Mutating a nanobody against a bacterial DUF4258 protein

The target is a bacterial DUF4258 domain-containing protein: MGEIKAFKMTRERFEKLVNRLAADSSNITFINNCTHGDWERAVNYRQMLVCLQKGSVLSDPRWDEESQTHIGNMGRFHAGQDIVLEIALEKKQHLYVINVCQ

Starting nanobody, numbered sequentially along its chain: QVQLVETGGGLVQPGGSLRLSCTASGFTFSQYYMYWVRQAPGKGLEWLSGINYNGVVKSYARSVKGRFTISRDNAKNTLYLQMNSLQPDDTAVYFCVKASFSLEEKKVHYYWGQGTQVTVSS

The predicted pose of the binder on its target:
């Protein structure tokens, strides 16, 4: 294989990439129906942004064939405000928040 | 053709327990985040719980935390919701939901089962 595009995305590397990219909000897209669907969610954009910037990866990221992205979970458990995000990482350059849980 | 089929609903007395099952087909179940959502009579949809692809990450709405437990068996393509300490206001249709992210559309698509009725009544 000429390029190692599919080399393993570790928890540590995924976390560092997410933390780094989230320092600039232009690298982040929050999927609309993730935060404002027809069901109750009590998480605002600031909570999500802080989770991306300071949170930790909770499980091994995986390659998702449907979206062609690495997908992982970030969590931050702080001062009674627990938040877990599901994130798709496009080409190590852009973050999509595709699910939010509390 | 994503198919989600819920079973295990029924009539139960207050304080009782039920376990809902959702059998999935038409996609690689073990790769996707799954949800339980309910709709009580005359009310909107209420998100209850979610579980990531391998079951390590679980989340719950405050209204059910401590009483409901989400789980999955990827070998059986089945999602579960164990419901304990049921009360009349838990009466609802309960739905199994799959979320699929599309990078091209920059959108999450939701696929729903038909729902299973849970009625808590003395």
């Amino acid at each position: 294989m000429g390029e190692i595009k599919a080399f393993k995305m570790t928890r540590e590397r995924f976390e560092k990439l997410v933390n780094r990219l989230a320092a600039d909000s232009s690298n982040i897209t929050f999927i609309n129906n993730c935060t404002h669907g027809d069901w109750e969610r009590a998480v605002n954009y600031r909570q999500m942004l802080v989770c991306l910037q300071k949170g930790s990866v909770l499980s091994d990221p995986r390659w998702d064939e449907e979206s062609q992205t690495h997908i992982g979970n970030m969590g931050r458990f702080h001062a009674g405000q627990d938040i877990v995000l599901e994130i798709a990482l496009e080409k190590k350059q852009h973050l999509y928040v595709i699910n939010v849980c509390q | 053709q994503v198919q989600l089929v819920e079973t295990g609903g029924g009539l139960v007395q207050p304080g009782g327990s039920l376990r809902l099952s959702c059998t999935a087909s038409g996609f690689t179940f073990s790769q996707y985040y799954m949800y339980w959502v309910r709709q009580a009579p005359g009310k909107g949809l209420e998100w209850l719980s979610g579980i990531n692809y391998n079951g390590v990450v679980k989340s719950y709405a405050r209204s059910v935390k401590g009483r409901f437990t989400i789980s999955r068996d990827n070998a059986k393509n089945t999602l579960y919701l164990q419901m304990n300490s049921l009360q009349p206001d838990d009466t609802a249709v309960y739905f199994c939901v799959k979320a699929s992210f599309s990078l091209e559309e920059k959108k999450v698509h939701y696929y729903w089962g038909q729902g299973t009725q849970v009625t808590v009544s003395s």

All structures and binding changes here are computed rather than measured, reflecting how a model judges each variant's interface.

1. Q: In the binder's CDR3, Phe101 nestles among target Ile31, Ser67, Ala88, Tyr96 and Ile98, and Lys106 rests on target Tyr96. What does Phe101Asp + Lys106Pro do? A: It brings a large predicted loss, so the starting design remains the running best. The variant cannot be placed reliably on the target. Burying a carboxylate in a mostly hydrophobic patch is probably costly, and proline may distort the loop, but the two effects cannot be separated.

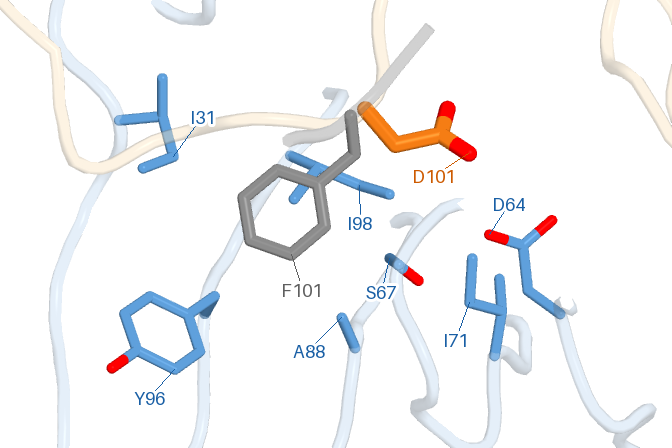
Phe101Asp, overlaid on the earlier design's pose, with the old side chain gray, the new one orange, and target Ile31, Asp64, Ser67, Ile71, Ala88, Tyr96 and Ile98 blue. The close-ups each come from a single predicted structure, whose polar contacts are dashed; a bond that most other predictions lack is treated as absent in the text.

2. Q: Binder Tyr53, in CDR2, hydrogen bonds to the backbone of target Asp60 and lies against target Arg62. How does Tyr53Arg compare? A: It is predicted to be tolerated, and the running best stands. Arginine preserves both contacts, which may offset placing its positive charge near target Arg62.

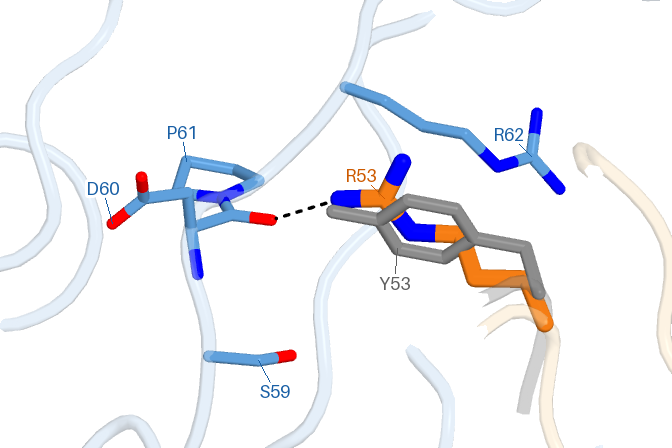
Tyr53Arg beside target Ser59, Asp60, Pro61 and Arg62.

3. Q: Tyr53Phe + Val108Thr alters the same tyrosine and a CDR3 valine that touches target Ile98. Where does the pair rank? A: It ranks lower and is dropped. Phenylalanine still meets target Arg62 but cannot make the hydrogen bond, while threonine only grazes target Ile31, Asn33 and Ile98. Either the missing bond or the reduced hydrophobic packing could be responsible.

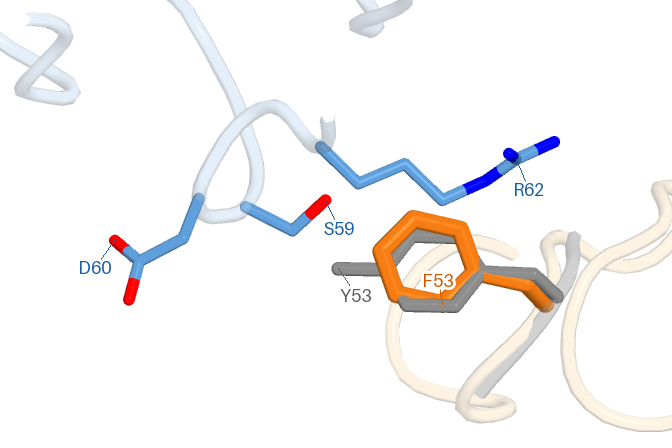
Tyr53Phe with target Ser59, Asp60 and Arg62.

4. Q: Binder Leu103, in CDR3, sits against target Thr69, Glu90 and Tyr96, while binder Tyr53 contacts target Asp60 and Arg62. What follows from Tyr53Arg + Leu103Tyr? A: The variant is expected to be a much weaker binder and is set aside. No dependable binding geometry emerges. Since Tyr53Arg alone is tolerated, suspicion falls on the bulkier side chain at 103.

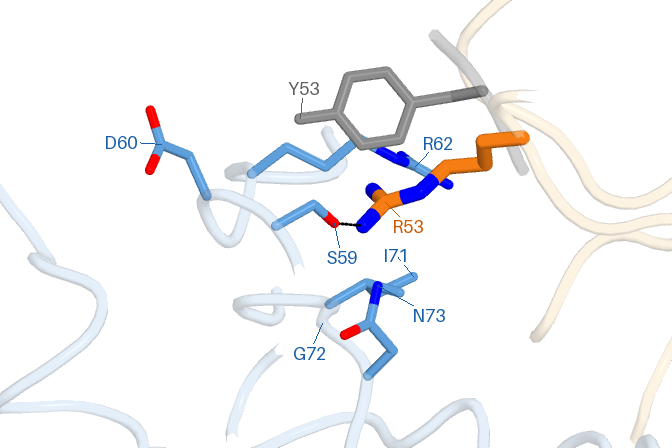
Tyr53Arg among target Ser59, Asp60, Arg62, Ile71, Gly72 and Asn73.

5. Q: Ser100, in the binder's CDR3, makes only glancing contact with target Glu66. What is expected of Ser100Thr? A: The ranking hardly moves, and serine stays. With its extra methyl group, threonine lies more closely against the glutamate, but a small nonpolar contact with a charged residue probably adds little.

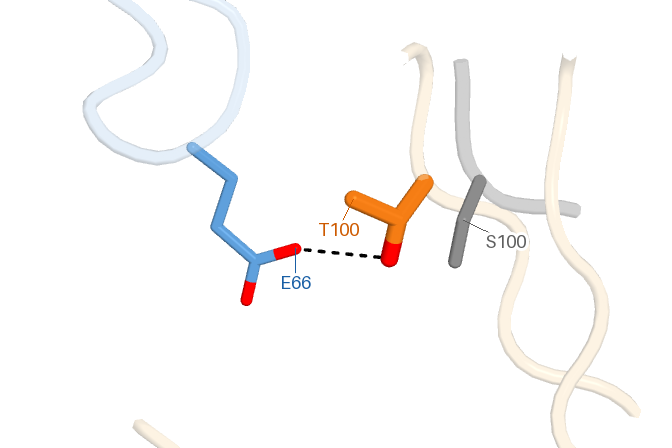
Ser100Thr next to target Glu66.

6. Q: Binder Tyr53 has its hydrogen bond to target Asp60 and its contact with target Arg62. What does Tyr53Phe do alone? A: It ranks level with the running best and is not adopted. The ring stays on target Arg62 without the bond. Elsewhere, binder Tyr35 gains a hydrogen bond to target Glu86 and binder Val56 meets target Ser59. The hydroxyl seems dispensable here, which points to Val108Thr, or the combination, in round 3.

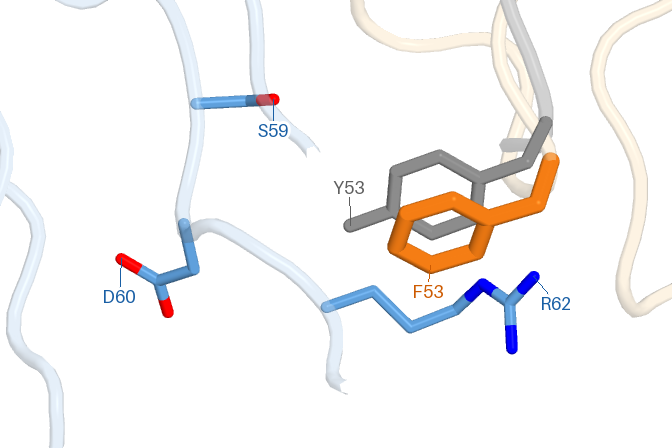
Tyr53Phe alongside target Ser59, Asp60 and Arg62.

7. Q: Binder Val108 leans on target Ile98. How does Val108Pro fare? A: It is predicted to destabilize the complex and is discarded. Proline contacts target Ile31, Asn32 and Asn33 instead of Ile98. Some contacts appear elsewhere, but CDR2 loses packing against target Leu58 and Arg62. The constrained backbone, which lacks an amide hydrogen, may shift how the binder sits.

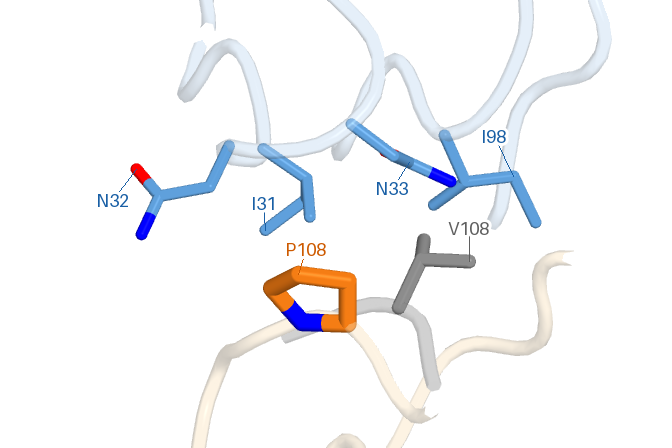
Val108Pro with target Ile31, Asn32, Asn33 and Ile98.

8. Q: What if that valine on target Ile98 becomes small and polar, through Val108Ser? A: There is no appreciable predicted change, so valine remains. Serine gives up the packing, but its backbone hydrogen bonds to target Asn33. One interaction plausibly pays for the other, a trade that neither threonine nor proline makes.

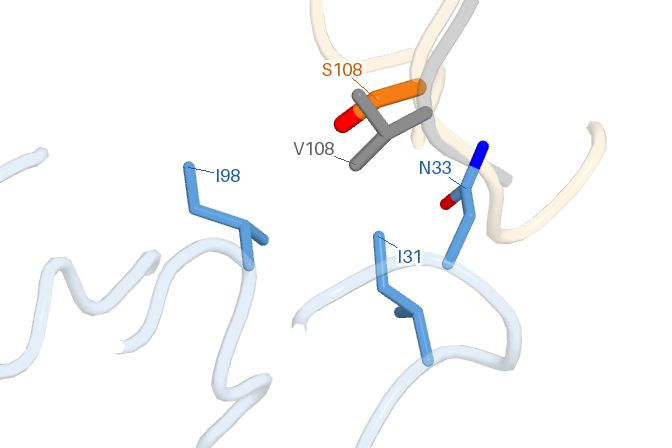
Val108Ser near target Ile31, Asn33 and Ile98.

9. Q: Tyr110, in the binder's CDR3, lies against target Asn33 and Trp39. What comes of Tyr110Leu? A: The mutation is predicted to be tolerated, though it is not kept. Leucine only brushes target Trp39, while binder Val108 picks up target Cys34. The aromatic ring's contacts appear modest or replaceable.

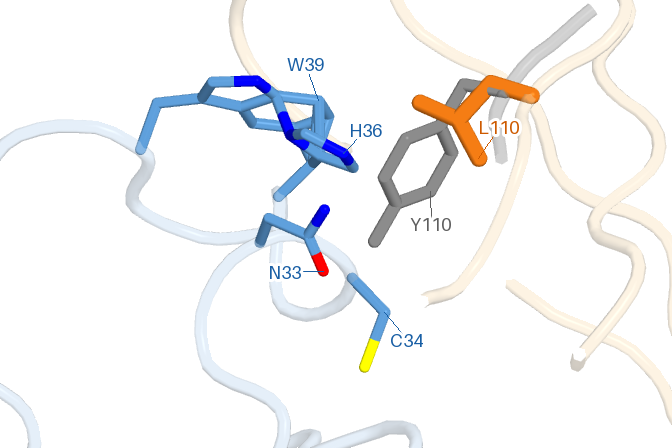
Tyr110Leu beside target Asn33, Cys34, His36 and Trp39.

10. Q: Binder Ser59, in CDR2, touches target Cys101, and binder Ser100 skims target Glu66. How does Ser59Trp + Ser100Asn rank? A: It ranks about the same, leaving the running best in place. Both new residues repeat the old contacts, while packing is lost between binder Tyr32 and target Glu66 and between binder Trp47 and target Trp39. The added bulk apparently finds nothing useful to fill.

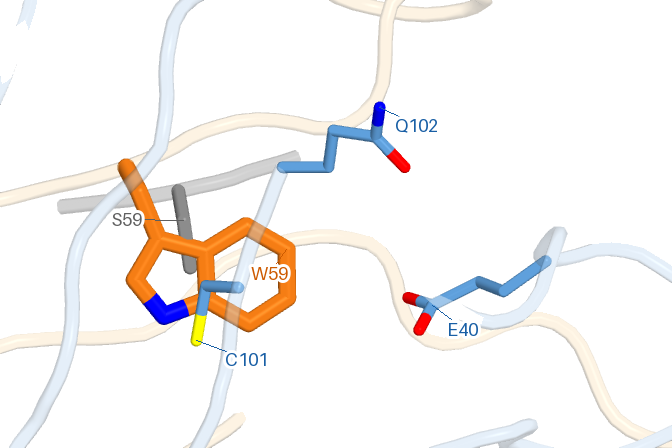
Ser59Trp with target Glu40, Cys101 and Gln102.

11. Q: Binder Tyr35, in CDR1, touches and hydrogen bonds to target Asn99, and binder Phe101 occupies the patch around target Tyr96 and Ile98. What does Tyr35Thr + Phe101Thr do? A: The pair is predicted to be severely damaging and is dropped. There is no trustworthy complex to inspect, but threonine is probably too short to replace these rings. As in round 1, removing Phe101 accompanies a large loss, though a second mutation again clouds the cause.

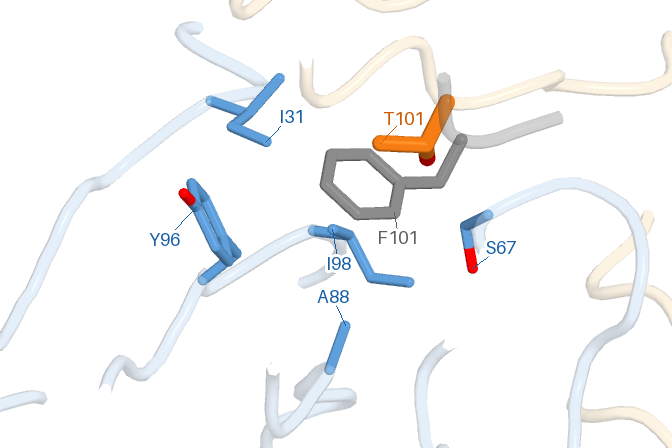
Phe101Thr among target Ile31, Ser67, Ala88, Tyr96 and Ile98.

12. Q: Val108Ile adds one carbon to the binder side chain resting on target Ile98. What is the result? A: It yields a predicted gain and becomes the running best. Isoleucine keeps target Ile98, reaches target Ile31, Asn33 and Cys34, and bonds to Asn33 through its backbone. A few contacts shift elsewhere, but the likely benefit is that it unites valine's packing with the hydrogen bond seen for serine.

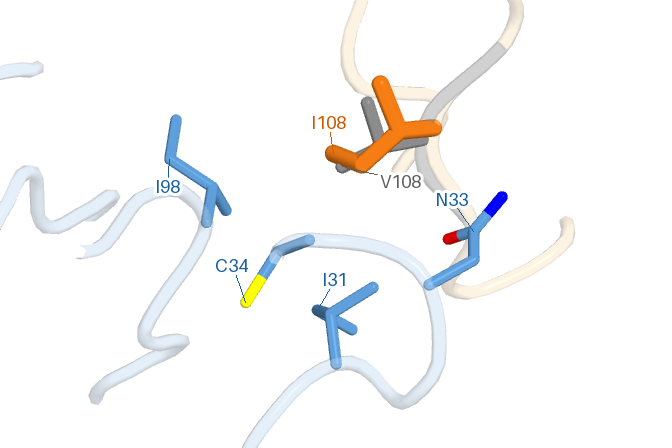
Val108Ile with target Ile31, Asn33, Cys34 and Ile98.

13. Q: In the new running best, binder Leu103 contacts target Glu90 and Tyr96. How does Leu103Tyr fare alone? A: It ranks far lower, and leucine stays. The binder's placement becomes too uncertain for contacts to be read. A long, rigid ring may not fit where leucine does, and this mutation could by itself account for round 4.

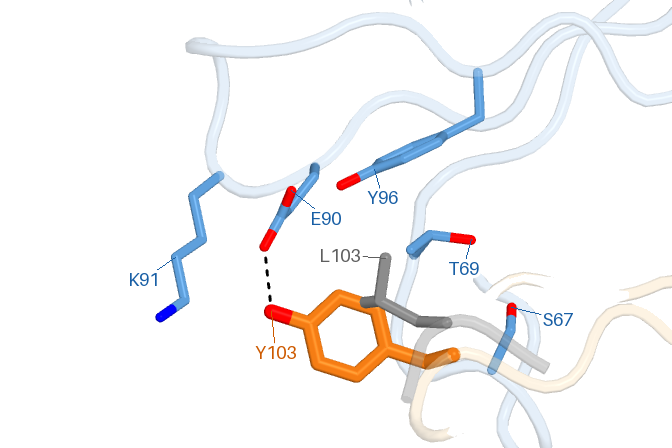
Leu103Tyr near target Ser67, Thr69, Glu90, Lys91 and Tyr96.

14. Q: In CDR3, binder Ala99 has no consistent target contact, whereas binder Ile108 engages target Ile31, Asn33, Cys34 and Ile98. What about Ala99Thr + Ile108Ser? A: This is expected to be a weaker binder and is not carried forward. Threonine finds no steady partner, and serine just grazes target Ile31 and Ile98, this time without the backbone bond. Losing isoleucine is the likelier cause, although an effect of threonine on loop shape cannot be excluded.

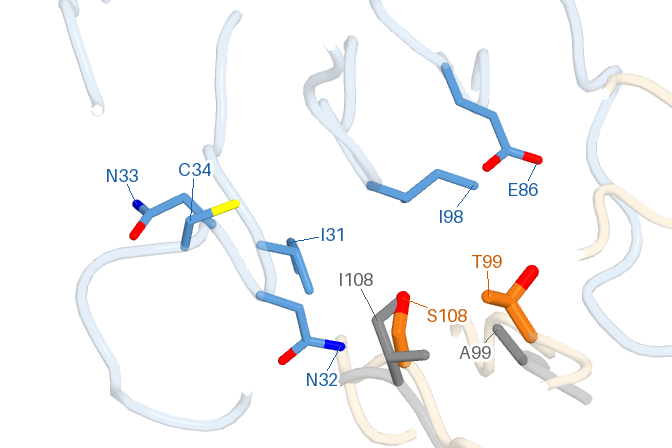
Ala99Thr + Ile108Ser with target Ile31, Asn32, Asn33, Cys34, Glu86 and Ile98.

15. Q: Binder Asn54, in CDR2, scarcely reaches target Ser59. What does Asn54Asp change? A: It is predicted to stabilize the complex and joins Val108Ile in the running best. Aspartate hydrogen bonds to target Ser59, as does binder Asn52. Binder Tyr53 exchanges its bond to that serine for one to the backbone of target Ile71. The carboxylate, a strong acceptor, probably organizes this network well enough to outweigh a lost salt bridge between binder Arg62 and target Asp38.

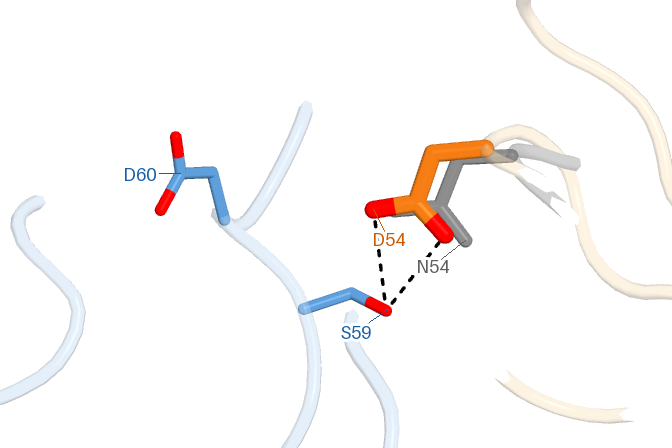
Asn54Asp beside target Ser59 and Asp60.

16. Q: Binder Tyr35 now lies against target His36 and Trp39 and hydrogen bonds to target Asn99. Where does Tyr35His land? A: It shows neither a clear predicted gain nor a loss, so tyrosine is retained. Histidine keeps only the His36 contact. New packing of binder Trp47 against target Glu40, and of binder Leu103 against target Ser67, may compensate.

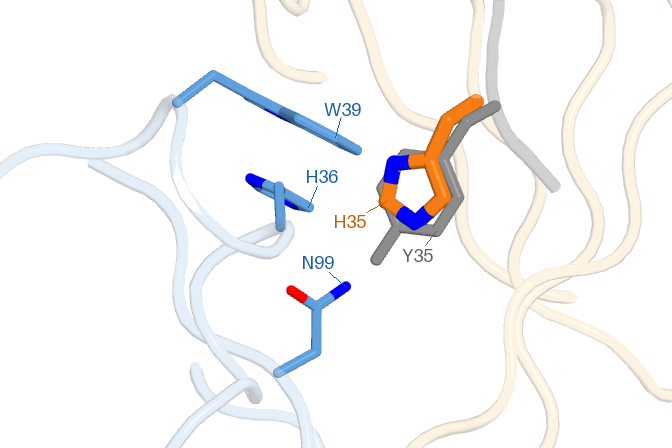
Tyr35His with target His36, Trp39 and Asn99.

17. Q: Binder Tyr53 now rests on target Ser59 and Arg62 and bonds to the backbones of target Asp60 and Ile71. What does Tyr53Leu do? A: The predicted loss is large, and the running best stands. Leucine retains only target Arg62, while binder Asn52 loses its bond to target Asn73 and binder Asp54 its bond to target Ser59. Phenylalanine and arginine, tolerated earlier, offer reach and a flat group that leucine lacks. That may explain the difference, though both were tried before Val108Ile and Asn54Asp.

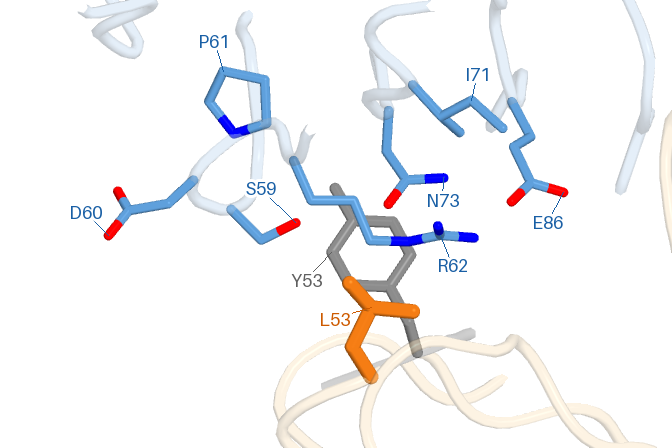
Tyr53Leu among target Ser59, Asp60, Pro61, Arg62, Ile71, Asn73 and Glu86.

18. Q: Binder Tyr32, in CDR1, hydrogen bonds to target Asp64 and Glu66 and leans on the latter, while binder Lys107, in CDR3, only skirts target Ile31 and Asn33. How does Tyr32Lys + Lys107Glu compare? A: The pair is predicted to be advantageous, and both mutations are kept. Lys32 forms salt bridges with both acidic residues, and neighboring binder Gln31 gains bonds to the backbones of target Trp63 and Glu65. Glu107 remains peripheral. Charge pairing at 32 is the plausible explanation, but neither mutation is tested alone.

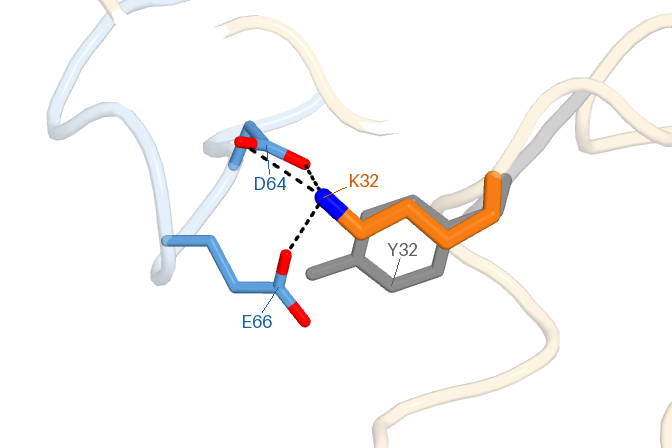
Tyr32Lys with target Asp64 and Glu66.

The best design overall carries Tyr32Lys + Asn54Asp + Lys107Glu + Val108Ile. It ranks far higher than the starting nanobody, and its interface is predicted with confidence.

Final sequence: QVQLVETGGGLVQPGGSLRLSCTASGFTFSQKYMYWVRQAPGKGLEWLSGINYDGVVKSYARSVKGRFTISRDNAKNTLYLQMNSLQPDDTAVYFCVKASFSLEEKEIHYYWGQGTQVTVSS

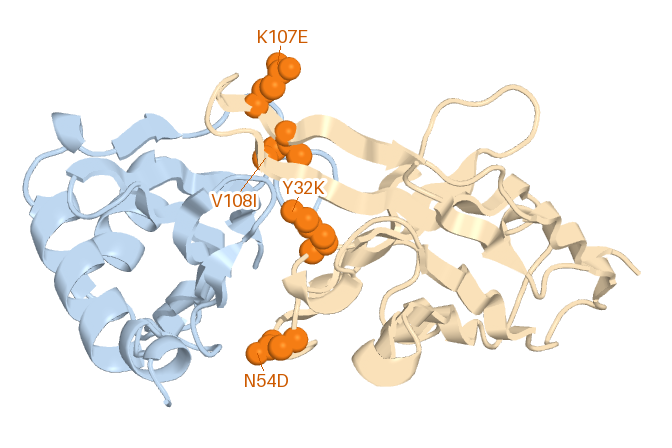
The whole final complex, with the target pale blue, the binder pale orange, and side chains that differ from the start as orange spheres.

Against this target, the predictions favor a closely fitted hydrophobic CDR3. Binder Phe101 covers the patch around target Ile31, Ala88, Tyr96 and Ile98 and seems worth preserving, although it is only ever mutated in pairs. Leucine suits binder position 103, beside target Glu90 and Tyr96. Isoleucine is the favored residue at binder position 108, where it combines packing against target Ile98 with a backbone bond to target Asn33.

In the other loops, the predictions favor matched polar chemistry: a hydrogen bond acceptor such as aspartate at binder position 54 for target Ser59, a long side chain with a flat group at 53 against target Arg62, and probably a positive charge at 32 facing target Asp64 and Glu66. Binder positions 35, 59, 100 and 110 each accept some change without predicted benefit.

The binder mutations to avoid are tyrosine at 103, leucine at 53 and proline at 108. On the less direct evidence of paired mutations, the predictions also disfavor threonine at 108, giving up isoleucine there for serine, and small polar or charged residues at 101.